Researcher: The target is a DinB family protein from Mucilaginibacter: MTTIAQKLQDSLQQILSNDPWYGPATYDIIENITFEAAYEVPQGSVHSIAGILLHMLGWTQEVTDRMQGQTAGEPAGGDWPDPGHPDDDKWKQLIADFKLANVTLAGVIQKFPGSKWDEPINDHRDPELGGKGVSYQALIEGLIQHHVYHSGQIALLNRIVG

The starting nanobody is: QVQLVESGGGSVQAGGSLRLSCAASGNTFVIHTMGWFRQGPGKEREGVASIRTDTGSTYYTDSVKGRFTISQDNAKNTIYLQMNSLKPEDTAMYFCAGATFLLFNKIKPKGFRYWGRGTQVTVSS

This is the structural model for those sequences.
Amino acid sequence: MTTIAQKLQDSLQQILSNDPWYGPATYDIIENITFEAAYEVPQGSVHSIAGILLHMLGWTQEVTDRMQGQTAGEPAGGDWPDPGHPDDDKWKQLIADFKLANVTLAGVIQKFPGSKWDEPINDHRDPELGGKGVSYQALIEGLIQHHVYHSGQIALLNRIVG
Amino acid sequence: QVQLVESGGGSVQAGGSLRLSCAASGNTFVIHTMGWFRQGPGKEREGVASIRTDTGSTYYTDSVKGRFTISQDNAKNTIYLQMNSLKPEDTAMYFCAGATFLLFNKIKPKGFRYWGRGTQVTVSS
Repeated sequence: MTTIAQKLQDSLQQILSNDPWYGPATYDIIENITFEAAYEVPQGSVHSIAGILLHMLGWTQEVTDRMQGQTAGEPAGGDWPDPGHPDDDKWKQLIADFKLANVTLAGVIQKFPGSKWDEPINDHRDPELGGKGVSYQALIEGLIQHHVYHSGQIALLNRIVG
Repeated sequence: QVQLVESGGGSVQAGGSLRLSCAASGNTFVIHTMGWFRQGPGKEREGVASIRTDTGSTYYTDSVKGRFTISQDNAKNTIYLQMNSLKPEDTAMYFCAGATFLLFNKIKPKGFRYWGRGTQVTVSS
């Protein structure tokens, strides 16, 4: 029997590194991007590739904190942190940090109590939810979708700038 | 859950030394940045030092550089703050803090989600 935790872990791993059916995995996309391309903001874009990956990292951290019972809010570093100046070591470190954040989240999913997956997160911001958050399961499903959404943007931007 | 517990505070004469400890327990694997903050009388909480627990990289606020050293013992899930050449202006409640990651503001309170209750340090002239 496959548990909810195992299904979510498998889905997260699939979109990040394990040959998803729709196209290249996130890690295959970002590992092939030069730091010069990652920091370019082409005409018609608000964000660079590095900006998008920082955004994805911040939301991965925020979701991890919500799984620990923290009150839902914006990521601690902001929704769209400024990537700053192009730097190869910074770009490589950002990729490494994003991978570590997702390994950490996978561990949190694995340890999460099976009886709590349908319980609401600690979220008081949305009055349409009665001041309650979505379920913990829906939170993880949403983060996986968020990763795929932004991975597509990153792949397209890399074809433009790279 | 993650819990942080500080120890090692106390009273010392100016020029003296103290060593603070912060033990982390619970789901400590989620914490990749730890740091020390302090709050003096009538002042806002300010960052003192931080460390990436995965790489060992450190950062210090200018007022403590050369006097304070942050370090870690990952086997014990513990960080330390060695405070040397203490001055009366170092008098404060010292807090241990943790974050899953600290993107750019390595020692700003906003970036940290996990906090200890603090330990008092008093430096007399």

Where does it sit?

Modeller: On a helical face and nearby loops, where target Leu57, Leu100 and Val108 lie among acidic Glu62, Asp65 and Asp97. All structures and outcomes here are predictions, not measurements. Numbering is sequential along each chain, and residues are the binder's unless marked as the target's.

Researcher: What about methionine 34 to tyrosine with phenylalanine 101 to leucine?

Modeller: Met34 in CDR1 has no stable contact; Phe101 in CDR3 touches target Gln61, Asp97, Leu100 and Ala101. The variant is predicted to bind better and becomes the template. Leu101 keeps only target Asp97, Tyr34 adds no contact, and Thr100 gains a hydrogen bond to target Asp65. Neither mutation can be credited alone.

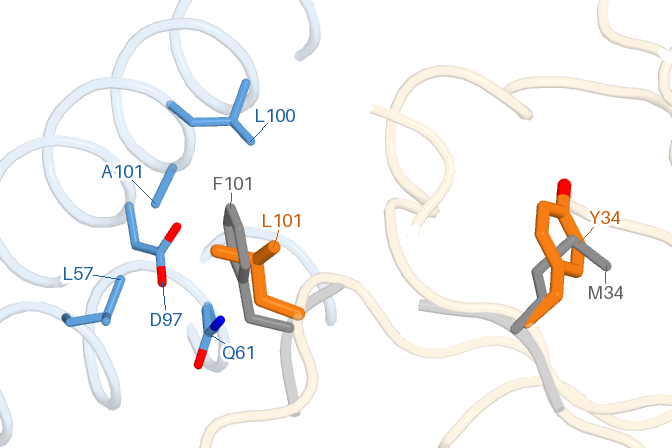
Leu101 and Tyr34 (orange) replace the old side chains (gray), with target Gln61 and Asp97 in blue. In every panel, a dashed line is a polar contact in that particular model; the discussion ignores those that don't recur across predictions.

Researcher: Aspartate 54 to glycine, in CDR2?

Modeller: Asp54 only grazes target Leu100. The predicted effect is strongly negative. Glycine makes no contact and Leu101 leaves target Asp97; added flexibility may unsettle the loop.

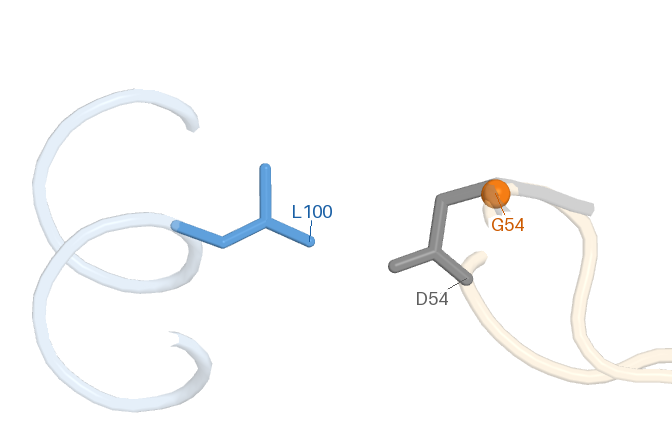
Aspartate 54 to glycine, with target Leu100.

Researcher: Leucine 101 to glycine with glycine 111 to lysine?

Modeller: Leu101 rests against target Asp97; Gly111 brushes target Ala76. Predicted affinity is much lower. Lys111 reaches target Gly77, but Gly101 merely skims target Gln61, possibly leaving a cavity.

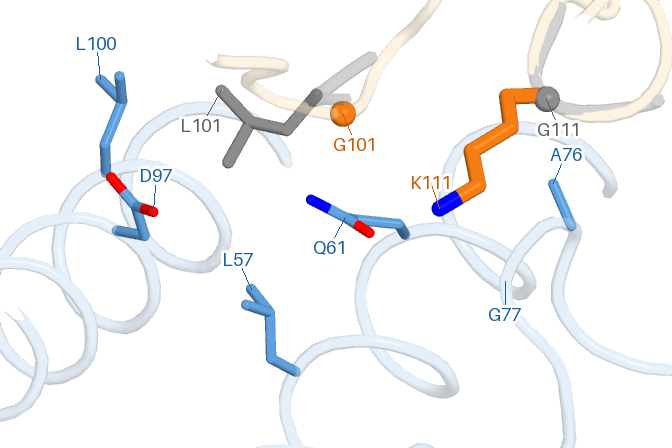
Mutations to Gly101 and Lys111, with target Gln61 and Gly77.

Researcher: Histidine 32 to glutamine?

Modeller: This CDR1 histidine lies against target Leu100 and hydrogen-bonds to target Thr104. The variant is predicted to bind far worse. Glutamine keeps the packing but loses the bond, which probably matters.

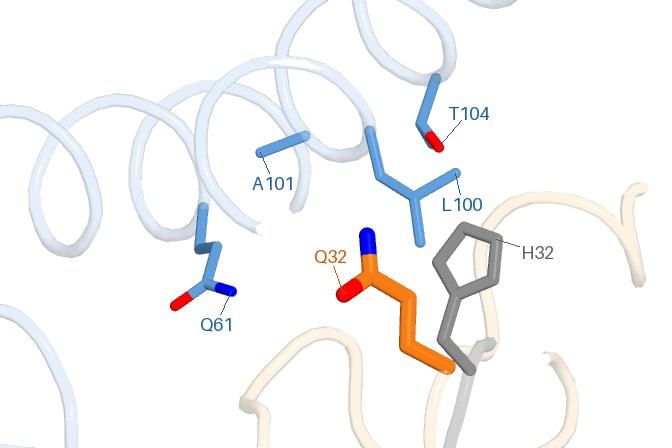
Histidine 32 to glutamine, with target Leu100 and Thr104.

Researcher: Phenylalanine 29 to tyrosine, histidine 32 to valine and lysine 110 to phenylalanine?

Modeller: Phe29 covers target Thr104, Gly107, Val108 and Lys111, His32 bonds to target Thr104, and Lys110 grazes target Ala76. The combination is predicted to be very damaging. No reliable pose emerges, so contacts cannot explain it.

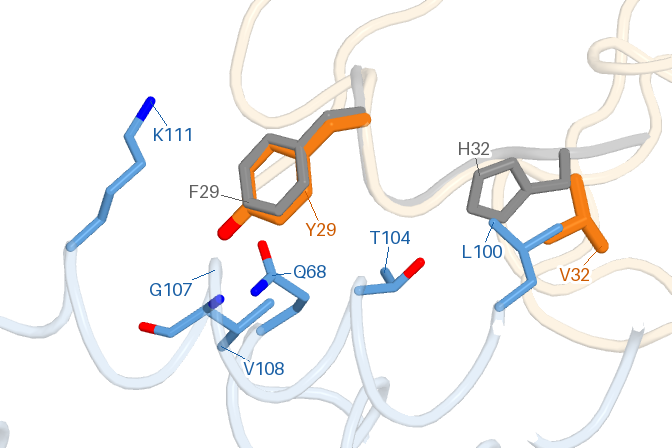
Mutations to Tyr29 and Val32, overlaid on the template's pose, with target Thr104 and Val108.

Researcher: Alanine 99 to valine?

Modeller: Ala99 in CDR3 has no lasting target contact. The predicted effect is positive, making this the template. Val99 has none either, but Arg113 gains a salt bridge to target Asp65, and Phe104 meets target Leu54. Valine may help position the loop.

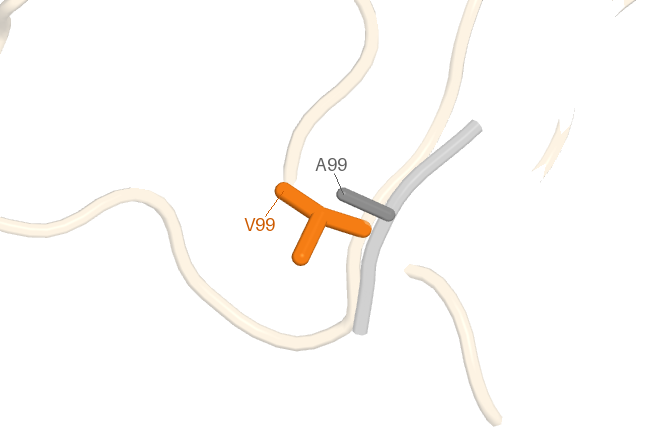
Alanine 99 to valine, with no target residue nearby.

Researcher: Phenylalanine 104 to leucine, lysine 110 to leucine and tyrosine 114 to aspartate?

Modeller: Phe104 touches target Leu54 and Pro83, Lys110 skims target Ala76 and Gly77, and Tyr114 hydrogen-bonds to target Asp65. Predicted affinity is far lower. The pose shifts, both leucines make only glancing contact, and Asp114 makes none, perhaps repelled by the acidic surface.

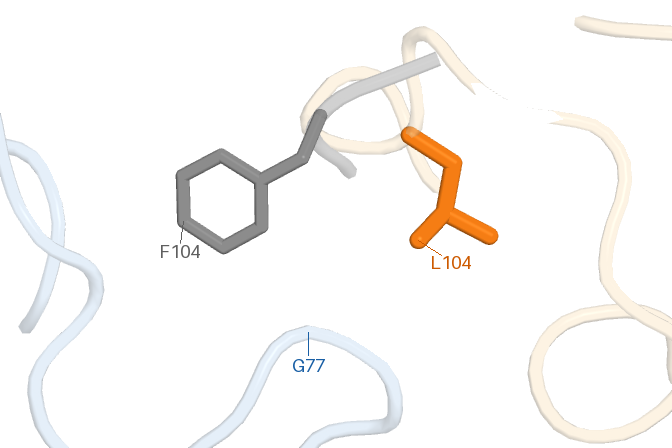
Phenylalanine 104 to leucine near target Gly77, with the template overlaid on the new pose.

Researcher: Phenylalanine 104 to leucine, asparagine 105 to glycine and lysine 108 to glutamate?

Modeller: Of these CDR3 residues, only Phe104 contacts the target, at Leu54 and Pro83. The set is predicted to be advantageous and joins the template. Leu104 settles against target Pro81, and Lys110 forms a backbone hydrogen bond with target Gly77. The loop may fit better, though individual contributions are unresolved.

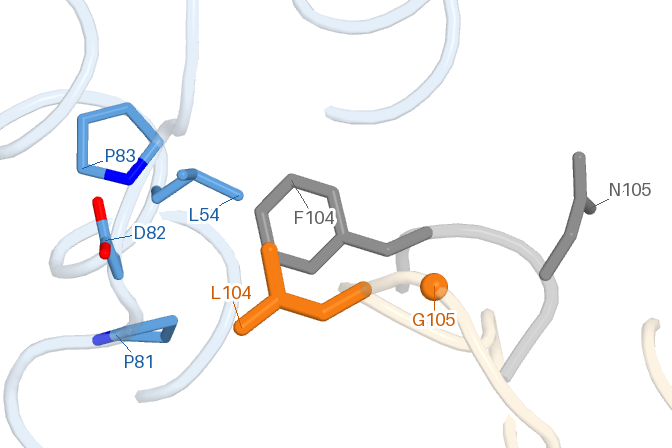
Mutations to Leu104 and Gly105, with target Leu54, Pro81 and Pro83.

Researcher: Arginine 52 to phenylalanine?

Modeller: Arg52 in CDR2 forms a salt bridge with target Asp97. The variant is predicted to bind much worse. Phe52 finds no stable partner, and the lost charge pair is the likely cause.

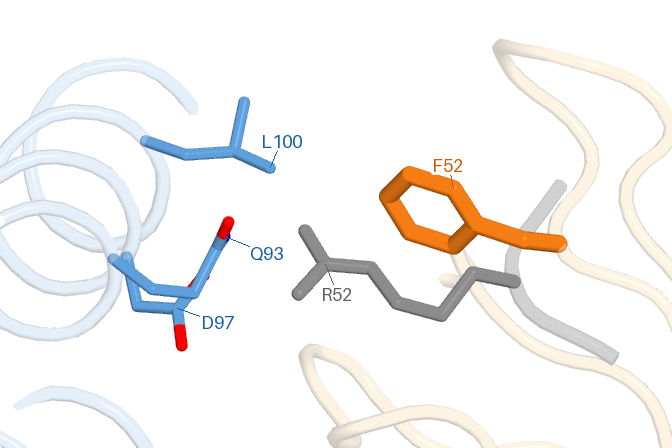
Arginine 52 to phenylalanine, with target Asp97.

Researcher: Histidine 32 to aspartate with leucine 101 to isoleucine?

Modeller: His32 bonds to target Thr104; Leu101 now touches target Asp97 and Leu100, with a backbone hydrogen bond to target Gln61. The predicted effect is sharply negative. Isoleucine preserves leucine's contacts while Asp32 loses histidine's bond, suggesting position 32 is the larger problem.

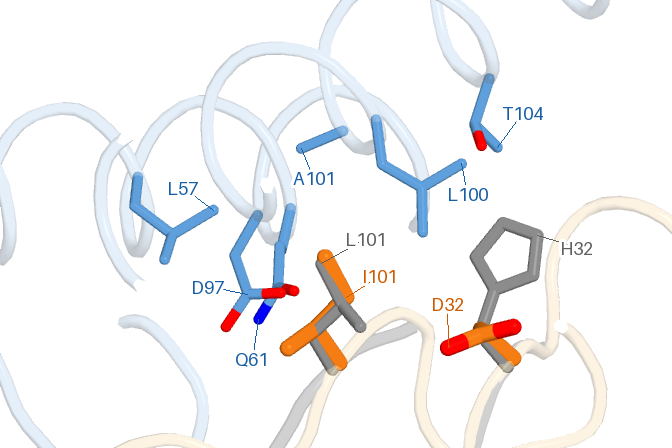
Mutations to Asp32 and Ile101, with target Leu100 and Thr104.

Researcher: Phenylalanine 29 to histidine?

Modeller: Phe29 in CDR1 spans target Gly107, Val108 and Lys111. Predicted affinity is much lower. Histidine only brushes that lysine, and is probably too small and polar for this patch.

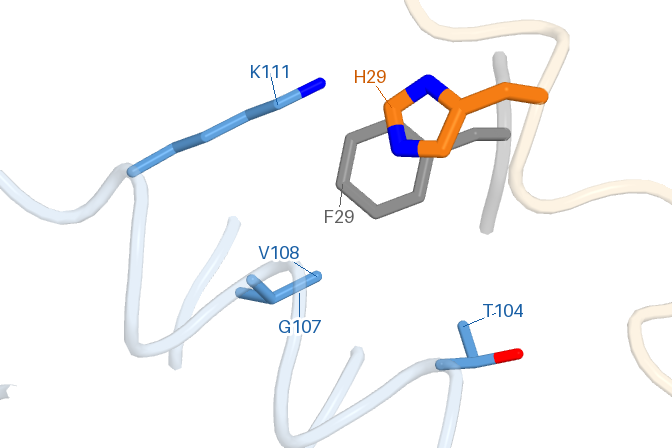
Phenylalanine 29 to histidine, with target Val108 and Lys111.

Researcher: Asparagine 27 to leucine, threonine 100 to leucine and glycine 111 to valine?

Modeller: Asn27 hydrogen-bonds to target Gln68, Thr100 meets target Gln61, and Gly111 skims target Ala76 and Gly77. The variant is predicted to bind far worse. Its placement is uncertain, leaving the cause open.

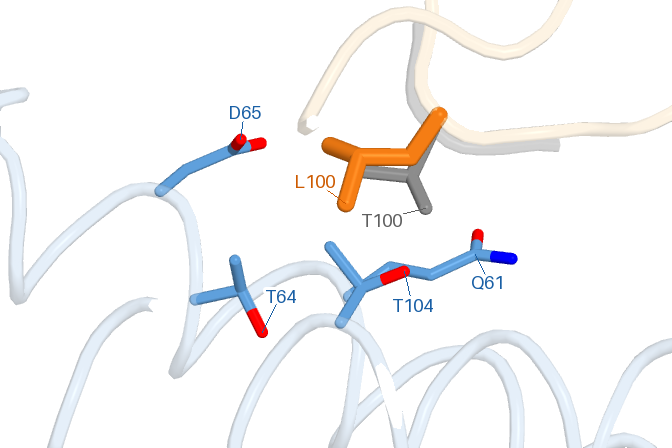
Threonine 100 to leucine, with target Gln61 and Asp65.

Researcher: Valine 30 to glutamine with aspartate 54 to methionine?

Modeller: Val30 nestles against target Thr64 and Thr104; Asp54 grazes target Leu100. The pair is predicted to be highly damaging. There is no dependable pose from which to read a reason.

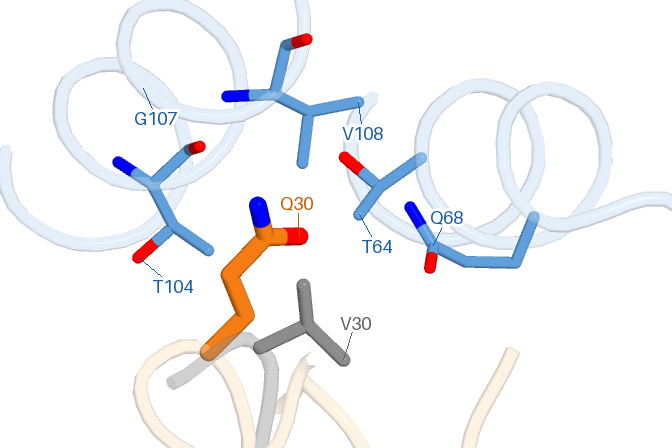
Valine 30 to glutamine, overlaid on the template's pose, with target Thr64 and Thr104.

Researcher: Leucine 101 to glutamine, arginine 113 to asparagine and tyrosine 114 to histidine?

Modeller: Leu101 touches target Asp97 and Leu100, Arg113 pairs with target Glu62 and Asp65, and Tyr114 bonds to that aspartate. The predicted effect is strongly negative. In a shifted pose, Gln101 and Asn113 hydrogen-bond to target Asp65, while His114 scarcely reaches target Gln68. Neutral bonds may not replace the salt bridges.

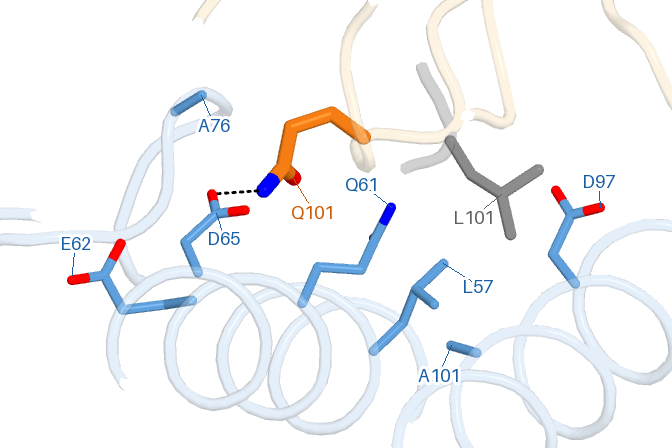
Leucine 101 to glutamine, with target Gln61, Asp65 and Ala76.

Researcher: Histidine 32 to asparagine, with leucines 101 and 104 to phenylalanine?

Modeller: His32 bonds to target Thr104, Leu101 meets target Asp97 and Leu100, and Leu104 meets target Pro81. Predicted affinity is lower. Phe101 packs more broadly and Phe104 moves to target Gly77, but Asn32 lacks the hydrogen bond, which may outweigh the extra packing.

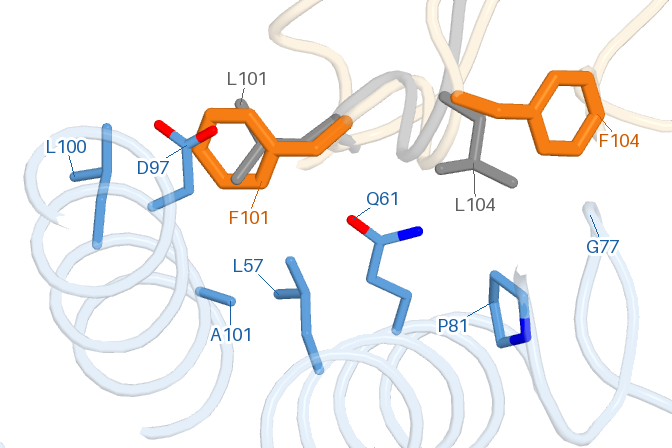
Leucines 101 and 104 to phenylalanine, with target Gly77, Pro81 and Leu100.

Researcher: Leucine 101 to tyrosine?

Modeller: Leu101 lies against target Asp97 and Leu100. The variant is predicted to bind much worse. Tyrosine turns toward target Pro75 and Ala76, bonding to the latter's backbone, and Leu103 loses target Leu57. The polar-tipped ring apparently fits leucine's site poorly.

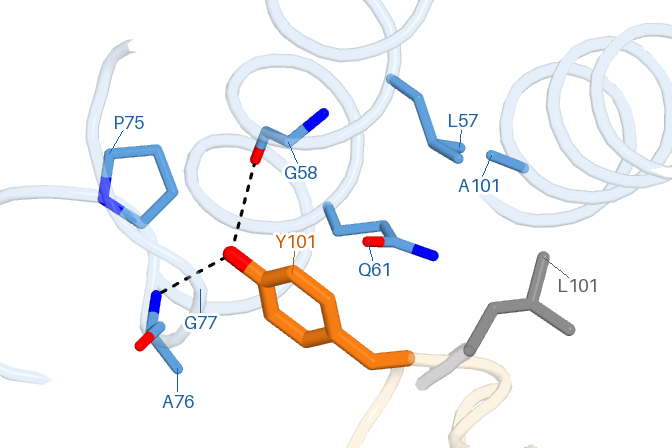
Leucine 101 to tyrosine, with target Gln61, Pro75 and Ala76.

Researcher: Arginine 113 to lysine with tyrosine 114 to phenylalanine?

Modeller: Besides its salt bridges, Arg113 hydrogen-bonds to the backbone of target Thr71; Tyr114 bonds to target Asp65. Predicted affinity is far lower. Lysine keeps the bridges and Phe114 moves to target Gln68, but both hydrogen bonds vanish. Charge and a ring alone seem insufficient.

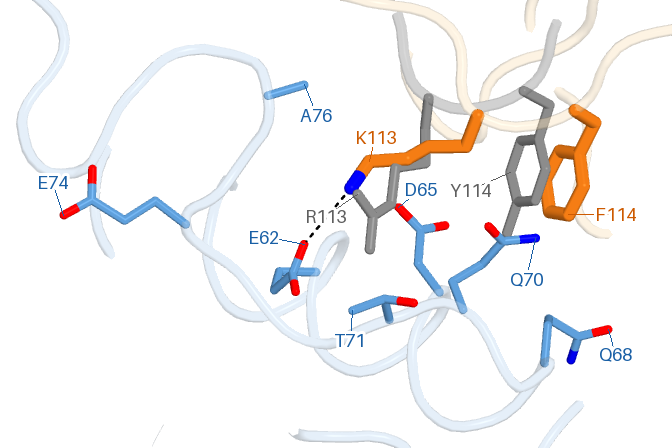
Mutations to Lys113 and Phe114, with target Glu62, Asp65 and Thr71.

Researcher: Which design is best overall?

Modeller: The template carrying Tyr34, Val99, Leu101, Leu104, Gly105 and Glu108, predicted to bind far better than the start, with a confidently modelled interface: QVQLVESGGGSVQAGGSLRLSCAASGNTFVIHTYGWFRQGPGKEREGVASIRTDTGSTYYTDSVKGRFTISQDNAKNTIYLQMNSLKPEDTAMYFCAGVTLLLLGKIEPKGFRYWGRGTQVTVSS

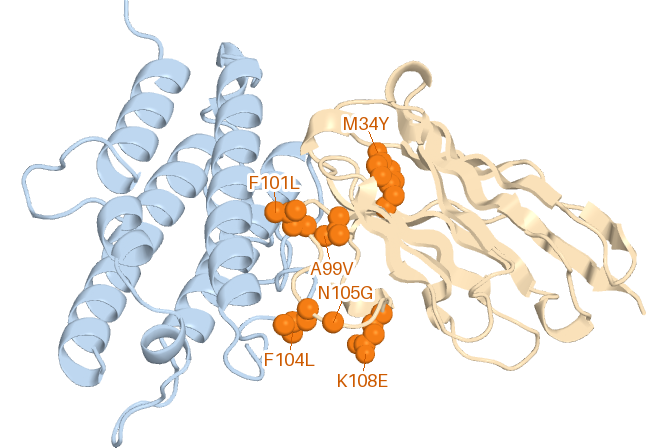
The final complex, with the target pale blue, the binder pale orange and mutated side chains as orange spheres.

Researcher: What does this target want from a binder?

Modeller: The predictions favor arginines at 52 and 113 facing the target's acids, with Tyr114 and His32 hydrogen-bonding to target Asp65 and Thr104 respectively. They favor nonpolar packing from Phe29, Val30 and leucines 101, 103 and 104, with Val99 probably supporting CDR3. They disfavor histidine at 29, glycine at 54, tyrosine at 101, and even conservative replacements that sacrifice those hydrogen bonds.